# A minibinder against a putative modified peptide from Xanthomonas

A phenylalanine in a loop, just beyond a short strand of two histidines and a valine, was the landmark of this site. The target was a putative modified peptide from Xanthomonas campestris pv. translucens, possibly a single domain of it, and the binder was a 77-residue miniprotein.

Target sequence: MNTARHDPLPADIADRLLELLSTDDAFRASFQENPVAALASLGYKPADQALAADPKPPKQGAPFYCMTSQQLASKEEIAKARKELVSHLTVDGNHHVIFAFEAGKVASTVSLK

Starting binder sequence: GPPSSDLAFLITFKNGKYKLAYKEKGKKEIELNSLSDAKKAYDVIKEIAKKYPNENPNAKDYTLYVLEEIIEEFKAQ

This is the structural model for those sequences.
């Protein structure tokens, strides 16, 4: 079974995530370190469950691996793409968005939806 | 930003079906409805990886990884 899939985020979780990623340095560092732990800190229950099963940052094949980045996109890049990112994160269906939060790649990746 | 790289990838699973969408000189899609489809998609992405070796390397590698998992899923049927 492909383990990189994830369910759509609730709209309120997606909105809060993107607000913090575009404004909050501490949250951005936390998200880049472990996006699952960062999502759990926002009250996203599936992230709590994933963290309980494995507290380490996701690796290839784990849920939410596509939210990792080698270099997290800047606050400006995320803010600029915010509407497309919200749409992508909340749309029905399971997605393997291949590193939508990677610096320099946000707009081109989320335009594929 | 980086020079004009539109290279991007998305694999979706919706209503029991996989689809690969990607950008390489424009947007393209491949439906993955069979082992044959998944193998063709793998070869397409592998050729793109050769053509643009330094562009979006982690995304290319992970796309190939996911396609390998989908191929194995079809083989198990």
């Amino acid at each position: 079974m492909n383990t990189a899939r994830h369910d759509p985020l609730p709209a309120d979780i997606a909105d809060r995530l993107l607000e913090l990623l575009s404004t909050d340095d501490a949250f951005r560092a936390s998200f880049q370190e472990n996006p699952v732990a960062a999502l759990a800190s926002l009250g996203y229950k599936p992230a709590d469950q994933a963290l309980a099963a494995d507290p380490k940052p996701p690796k290839q094949g784990a849920p939410f691996y596509c939210m990792t980045s080698q270099q997290l996109a800047s606050k400006e890049e995320i803010a600029k793409a915010r509407k497309e990112l919200v749409s992508h994160l909340t749309v029905d269906g399971n997605h393997h968005v291949i590193f939508a939060f990677e610096a320099g790649k946000v707009a081109s990746t989320v335009s594929l939806k | 930003g980086p020079p004009s790289s539109d290279l991007a990838f998305l694999i979706t699973f919706k209503n029991g079906k996989y689809k690969l969408a990607y950008k390489e000189k424009g947007k393209k899609e491949i439906e993955l409805n069979s082992l044959s489809d998944a193998k063709k998609a793998y070869d397409v992405i592998k050729e793109i990886a050769k053509k643009y070796p330094n562009e979006n390397p982690n995304a290319k590698d992970y796309t190939l990884y996911v396609l390998e998992e989908i191929i194995e899923e079809f083989k198990a049927q």

Nothing here was measured: the structures were predicted, and each change was judged by how a model scored the interface. Every variant was built on and compared with the best design so far, called the template.

At the start, the binder's first strand paired with the target's backbone around H96. Its second helix lay against the landmark, F99, and its second and third strands met the target's tail near L112.

## The first strand and the helix beside F99

F13->Y/Y62->V scored far below the template, and no reliable complex was predicted. On the binder's first strand, F13 had rested against the target's R5 and made a backbone hydrogen bond with N94. On its second helix, Y62 had spanned the target's Q60, Y65, C66, I98 and F99. Valine is short and favors strands, so it may have left that surface uncovered, although this pair alone could not assign the blame.

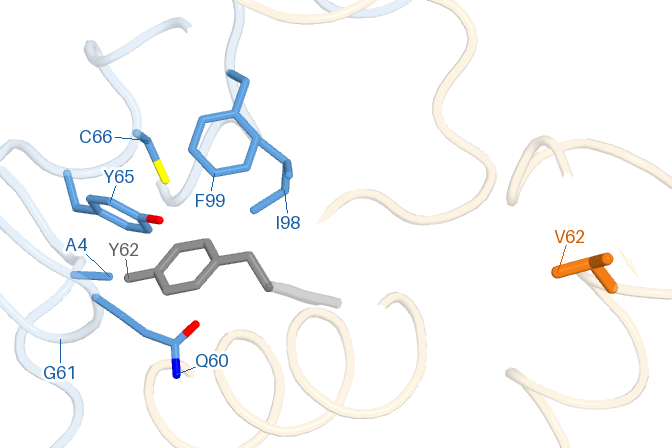
Binder change Y62->V, overlaid on the template's pose near target Q60, Y65, C66, I98 and F99, with the old side chain gray, the new one orange and the target's residues blue. Each close-up shows one of several predicted models, with close polar atoms joined by dashes; the description keeps to bonds found in a majority of the models.

A8->Q scored about level with the template. The alanine, on the first strand, had touched the target's S108 and T109. Glutamine kept S108 and reached L112 in place of T109, while the binder's N56 lost touch with the target's K105. There seemed to be room for a longer side chain, but no net benefit.

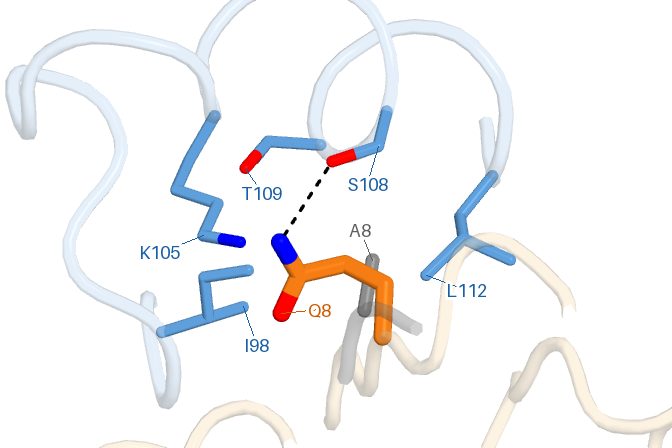
Binder change A8->Q near target S108, T109 and L112.

N58->I/Y65->D, both in the binder's second helix, was inferior by the score. Isoleucine met the target's Q70 and F99 just as asparagine had. The binder's Y65 had lain against the target's Q60 and G61, whereas aspartate offered only a hydrogen bond to Q60. That bond may have been poor compensation for a broad ring, though neither change was tested alone.

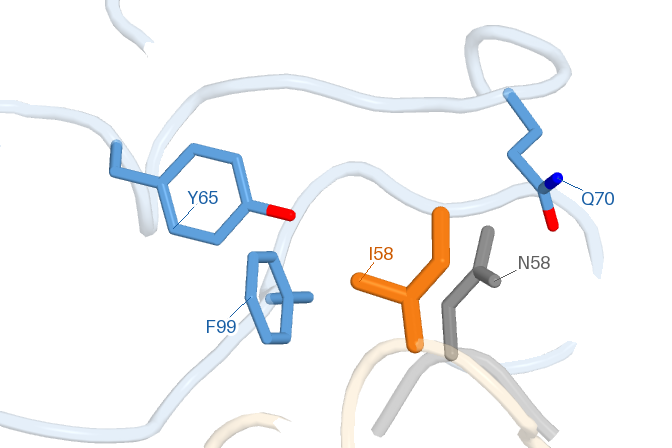
Binder change N58->I near target Y65, Q70 and F99.

A8->P fell far below the template in score. Where alanine had fitted against the target's S108 and T109, proline gave no dependable pose. Since glutamine had been tolerated, the likely cause lay in the backbone: proline lacks an amide hydrogen and restricts the chain, which suits a paired strand poorly.

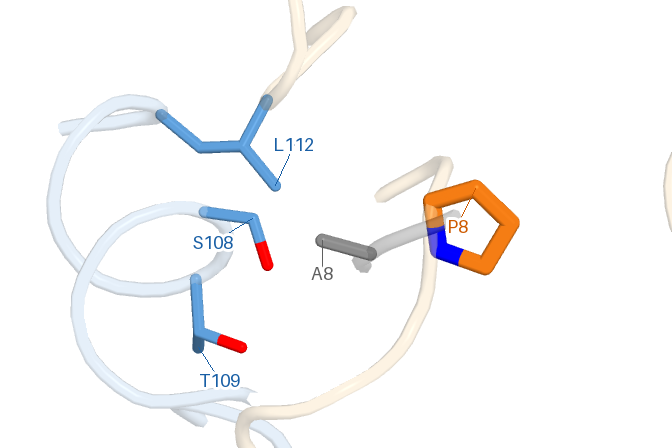
Binder change A8->P, overlaid on the template's pose near target S108, T109 and L112.

F13->Y/Y62->F left the score essentially unchanged. The binder's Y13 leaned on the target's H95, giving up R5 and N94. F62 retained the target's Q60, Y65 and F99 but exchanged C66 and I98 for A4 and V97, which the binder's I11 now also touched. With Y13 tolerated here, valine became the likelier cause of the first variant's loss, and the hydroxyl of Y62 appeared dispensable.

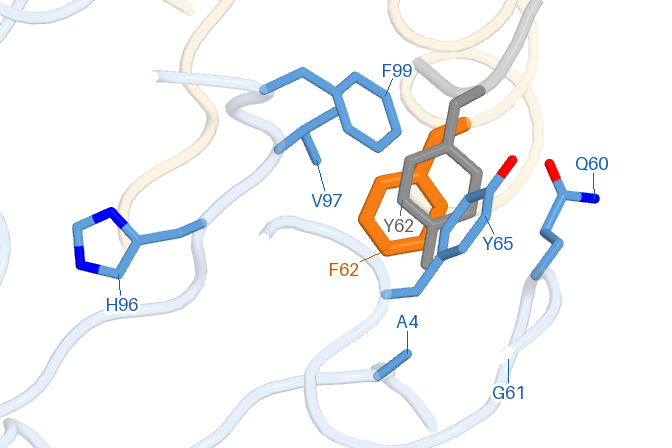
Binder change Y62->F near target A4, Q60, Y65, V97 and F99.

## The target's tail, Q60 and I98

K23->I/Y62->H was far superior by the score and became the template. On the binder's second strand, K23 had hydrogen-bonded to the target's S111 and touched L112; isoleucine nestled against S108 and L112. The binder's K27 shifted from L112 to S111, bonding to its backbone, and K19 gained a hydrogen bond to the backbone of the target's K113.

In the helix, H62 let go of the target's C66, stayed against Y65, I98 and F99, and hydrogen-bonded to Q60. Histidine plausibly suited this partly polar surface by combining a flat ring with bonding nitrogens, while isoleucine suited both a strand and a leucine partner. Their shares of the gain could not be separated.

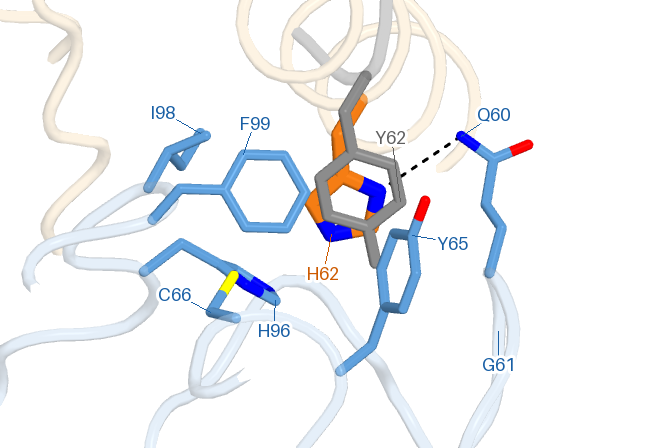
Binder change Y62->H near target Q60, Y65, C66, I98 and F99.

I23->P scored below the new template. Proline still touched the target's L112 but no longer S108. The binder's K19 lost its bond to K113, and K27 moved from S111 to the target's L112 and the backbone of K113. Proline probably altered the second strand enough to rearrange its neighbors' hold on the tail.

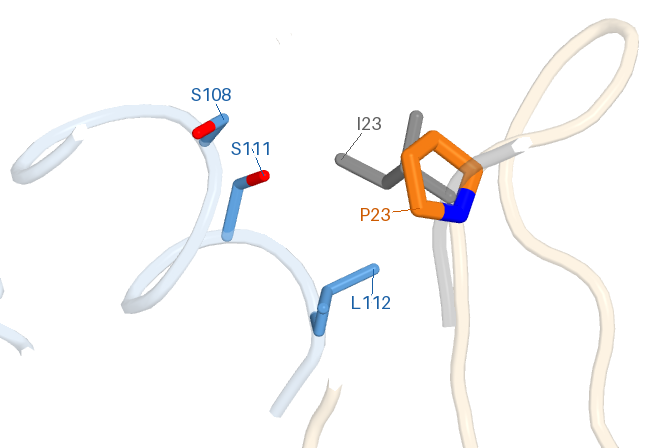
Binder change I23->P near target S108, S111 and L112.

K27->R, on the third strand, proved inferior by the score. Lysine had lain against the target's S111 and bonded to its backbone; arginine did the same with L112. The binder's Y18 picked up the target's M1, but the hydrogen bonds from binder K19 to target K113 and binder D61 to target Q60 disappeared. Positive charge alone was apparently insufficient, perhaps because the bulkier group fitted the tail differently.

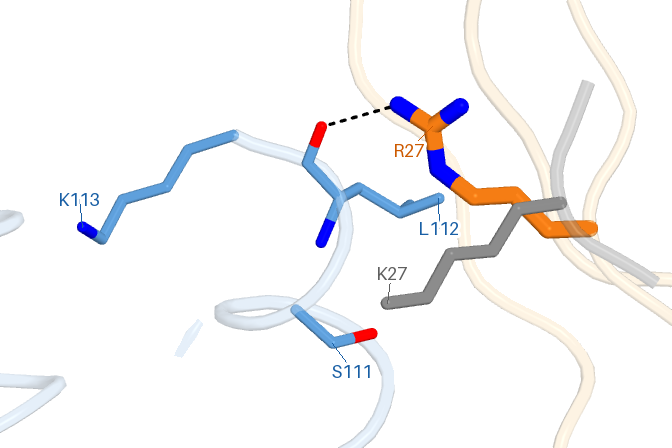
Binder change K27->R near target S111, L112 and K113.

With F9->Y/K27->R, the score dropped far below the template's, and the model could not place the binder with confidence. F9, on the first strand, had packed against the target's I98 and paired with its backbone, while K27 had held S111. Arginine alone had cost less, which suggested that the tyrosine added to the loss, possibly by putting a hydroxyl in nonpolar surroundings.

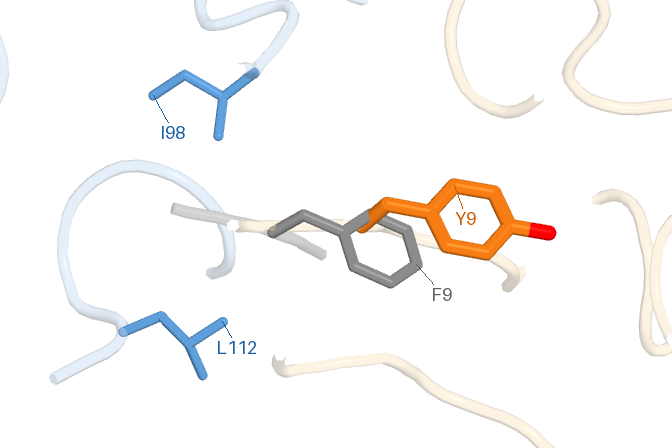
Binder change F9->Y near target I98 and L112.

## Around N94, F99 and K105

F13->D scored far below the template and yielded no credible pose. In this template the binder's F13 only grazed the target's R5, G93 and N94, so lost contacts hardly explained the result. Tyrosine had been accepted earlier, and an aromatic ring may have supported the binder's own fold in a way that a small, charged aspartate could not.

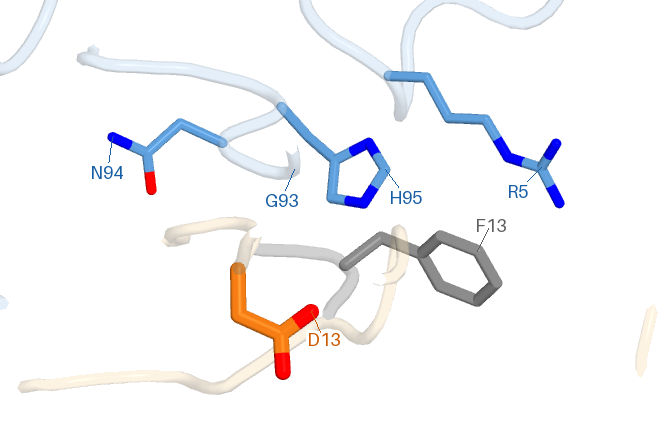
Binder change F13->D, overlaid on the template's pose near target R5, G93, N94 and H95.

By the score, A59->S was inferior. Both side chains sat in the second helix against the target's F99, but with serine the binder lost the hydrogen bonds from its S5 backbone to target K105 and from its D61 to target Q60. A methyl group was probably the better match for the phenyl ring, and serine is also a weaker helix former.

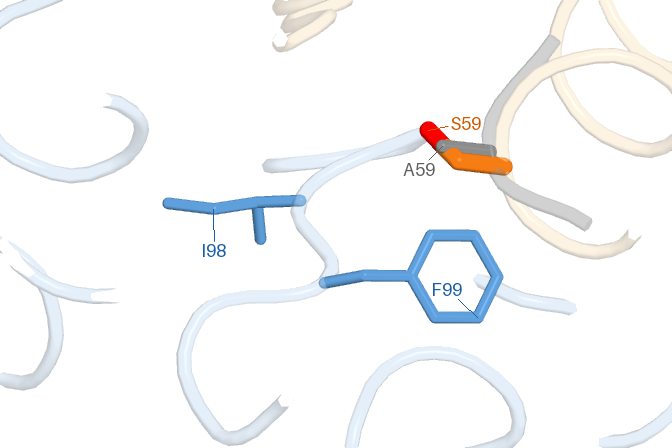
Binder change A59->S near target I98 and F99.

Y22->L/K27->Q came out far inferior by the score. At binder position 22, on the second strand, either residue merely brushed the target's L112. Q27 touched L112 and lacked the lysine's bond to S111. Farther away, the binder's S5 and N56 parted from the target's K105, and its A8 from T109. Losing the lysine may have loosened the tail, or losing the tyrosine may have disturbed the binder's sheet; the pair left this open.

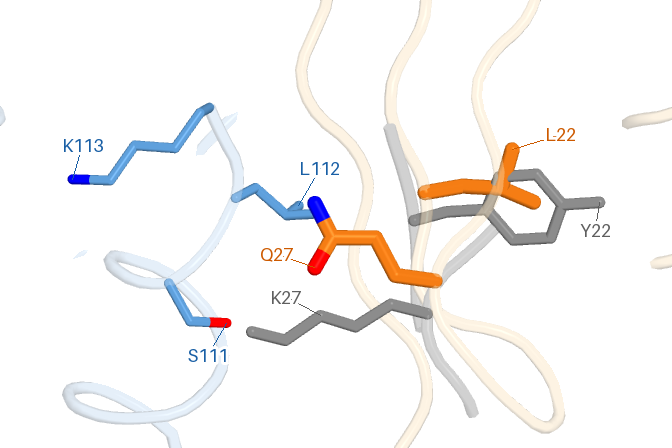
Binder changes Y22->L/K27->Q near target S111, L112 and K113.

N56->Q scored above the template and was carried forward. This binder loop residue lay against the target's K105 both before and after, while the hydrogen bond from the binder's S5 backbone to K105 vanished. The extra methylene may have let the amide sit more comfortably along the lysine, but the contacts did not show why the score rose.

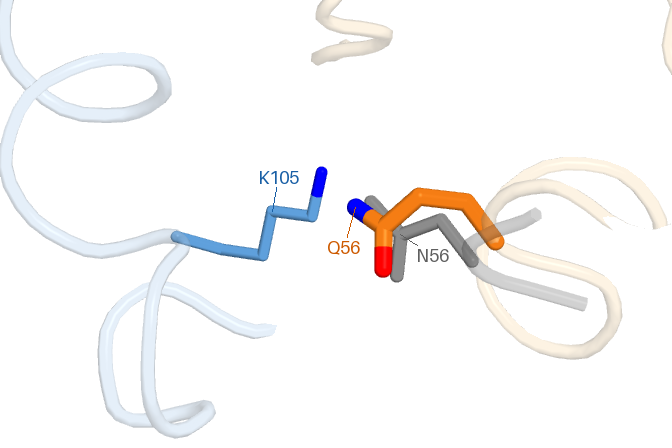
Binder change N56->Q beside target K105.

## The H96 patch, the binder's ends and its sheet

P3->S/V66->I made no real difference to the score. Binder position 3, in the N-terminal loop, had no lasting target contact with either residue. In the second helix, V66 had touched the target's H96, and isoleucine extended that to A4 and I98. The wider reach earned nothing evident.

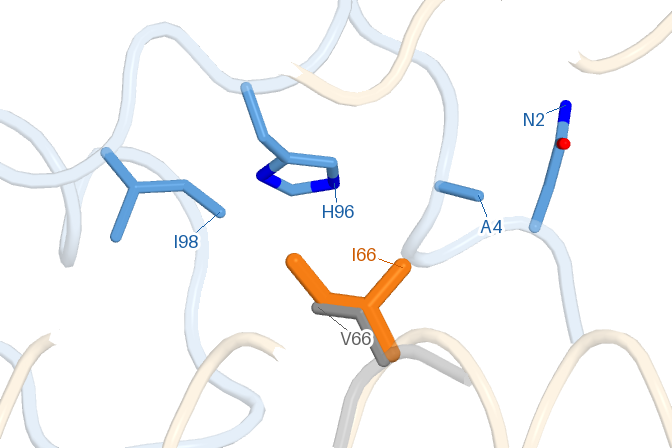
Binder change V66->I, made together with P3->S, near target A4, H96 and I98.

V66->I alone also scored on a par with the template, which therefore kept its valine. Isoleucine again added the target's I98 to H96, this time without A4. Either branched, nonpolar residue seemed adequate, and P3->S had apparently masked no gain.

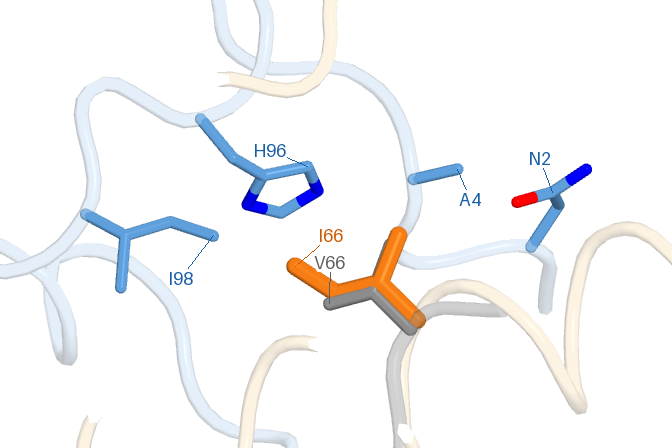
Binder change V66->I near target H96 and I98.

A76->W was far inferior by the score, with no trustworthy placement of the binder. The alanine, near the end of the second helix, had no persistent contact with the target, so the interface offered no explanation. The large indole may have disrupted the binder's own packing.

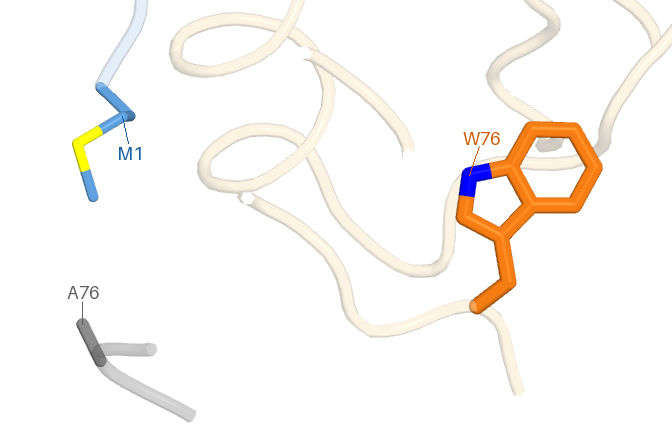
Binder change A76->W, overlaid on the template's pose near target M1.

A21->P scored far below the template, and its position on the target was left uncertain. The alanine had supported the target's L112 from the binder's second strand. Proline likely broke that strand's hydrogen bonding and distorted the surface on which the tail rested.

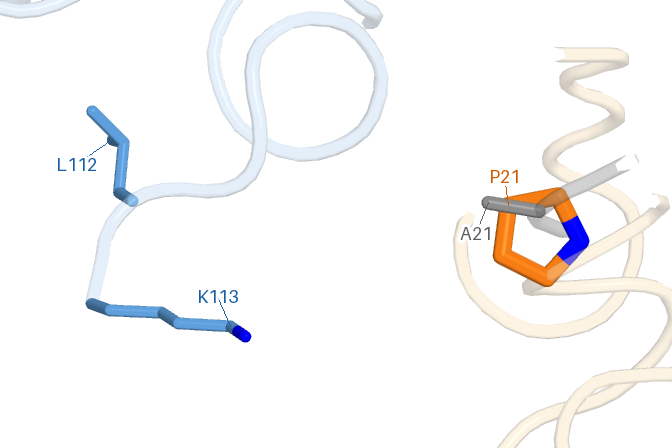
Binder change A21->P near target L112 and K113.

For F9->Y/K27->W the score was far below the template's, and no convincing complex emerged. The residues replaced had held the target's I98 and S111, respectively. Both variants carrying Y9 had lost their pose, which cast suspicion on it. It was never tried alone, however, and tryptophan could also have crowded the tail.

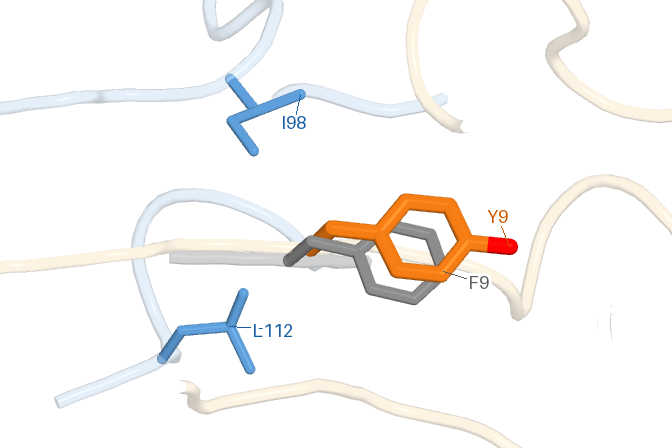
Binder change F9->Y, made together with K27->W, near target I98 and L112.

A8->N/H62->Q was far inferior by the score, despite plausible contacts. The binder's N8 turned the alanine's packing on target S108 and T109 into hydrogen bonds and touched I98 and L112. Q62 kept the histidine's bond to the target's Q60 and its contacts with Y65 and F99, and added V97.

The binder's S5 regained the target's K105, but D6 and I23 lost S108, and K27 no longer packed against S111. Asparagine may have displaced better interactions along the target's helix, or position 62 may have needed a ring. Either way, new hydrogen bonds did not ensure a higher score.

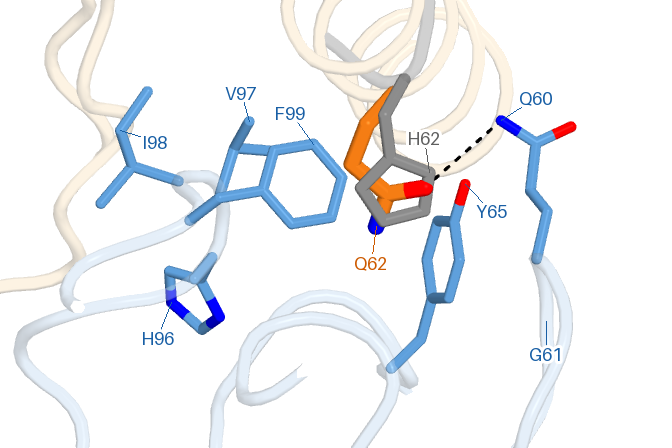
Binder change H62->Q near target Q60, Y65, V97 and F99.

## The interface as a whole

The best design carried K23->I/N56->Q/Y62->H. It scored far above the starting binder, and its interface was predicted with confidence.

Final binder sequence: GPPSSDLAFLITFKNGKYKLAYIEKGKKEIELNSLSDAKKAYDVIKEIAKKYPNEQPNAKDHTLYVLEEIIEEFKAQ

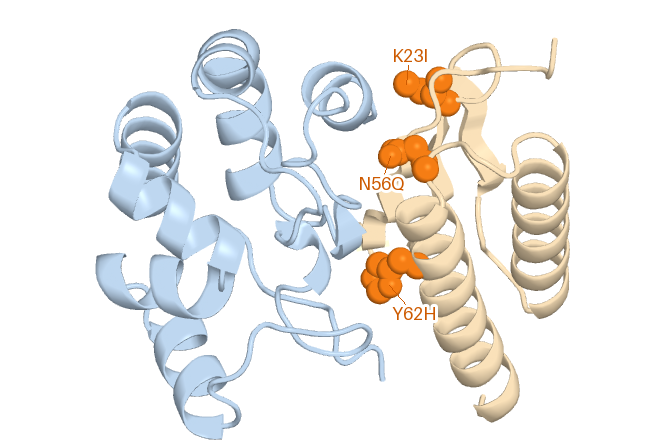
The whole final complex, with the target pale blue, the binder pale orange and the side chains that differ from the start as orange spheres.

The predictions favored an intact first strand, with the binder's F9 and I11 paired to the backbone of the target's I98 and H96. Alanine or glutamine served at binder position 8, and an aromatic ring at 13.

Around the target's F99, they favored a small nonpolar residue at binder position 59 and a ring at 62, with histidine, which also bonded to the target's Q60, in the best design. The binder's Y65 covered the target's Q60 and G61, and valine or isoleucine at 66 suited H96.

The target's tail was best met by the binder's nonpolar L10, A21 and I23 around L112, with K19 and K27 bonding to the backbone of K113 and S111. At the target's K105, glutamine was preferred to asparagine at binder position 56, alongside a salt bridge from the binder's D6.

The predictions argued against proline in the binder's strands, aspartate at 13, serine at 59 and tryptophan at 76. Every replacement of K27 also scored lower, though only arginine was tested alone. Evidence against Y9, V62, D65 and the other members of losing pairs was less certain, because each came with a second change.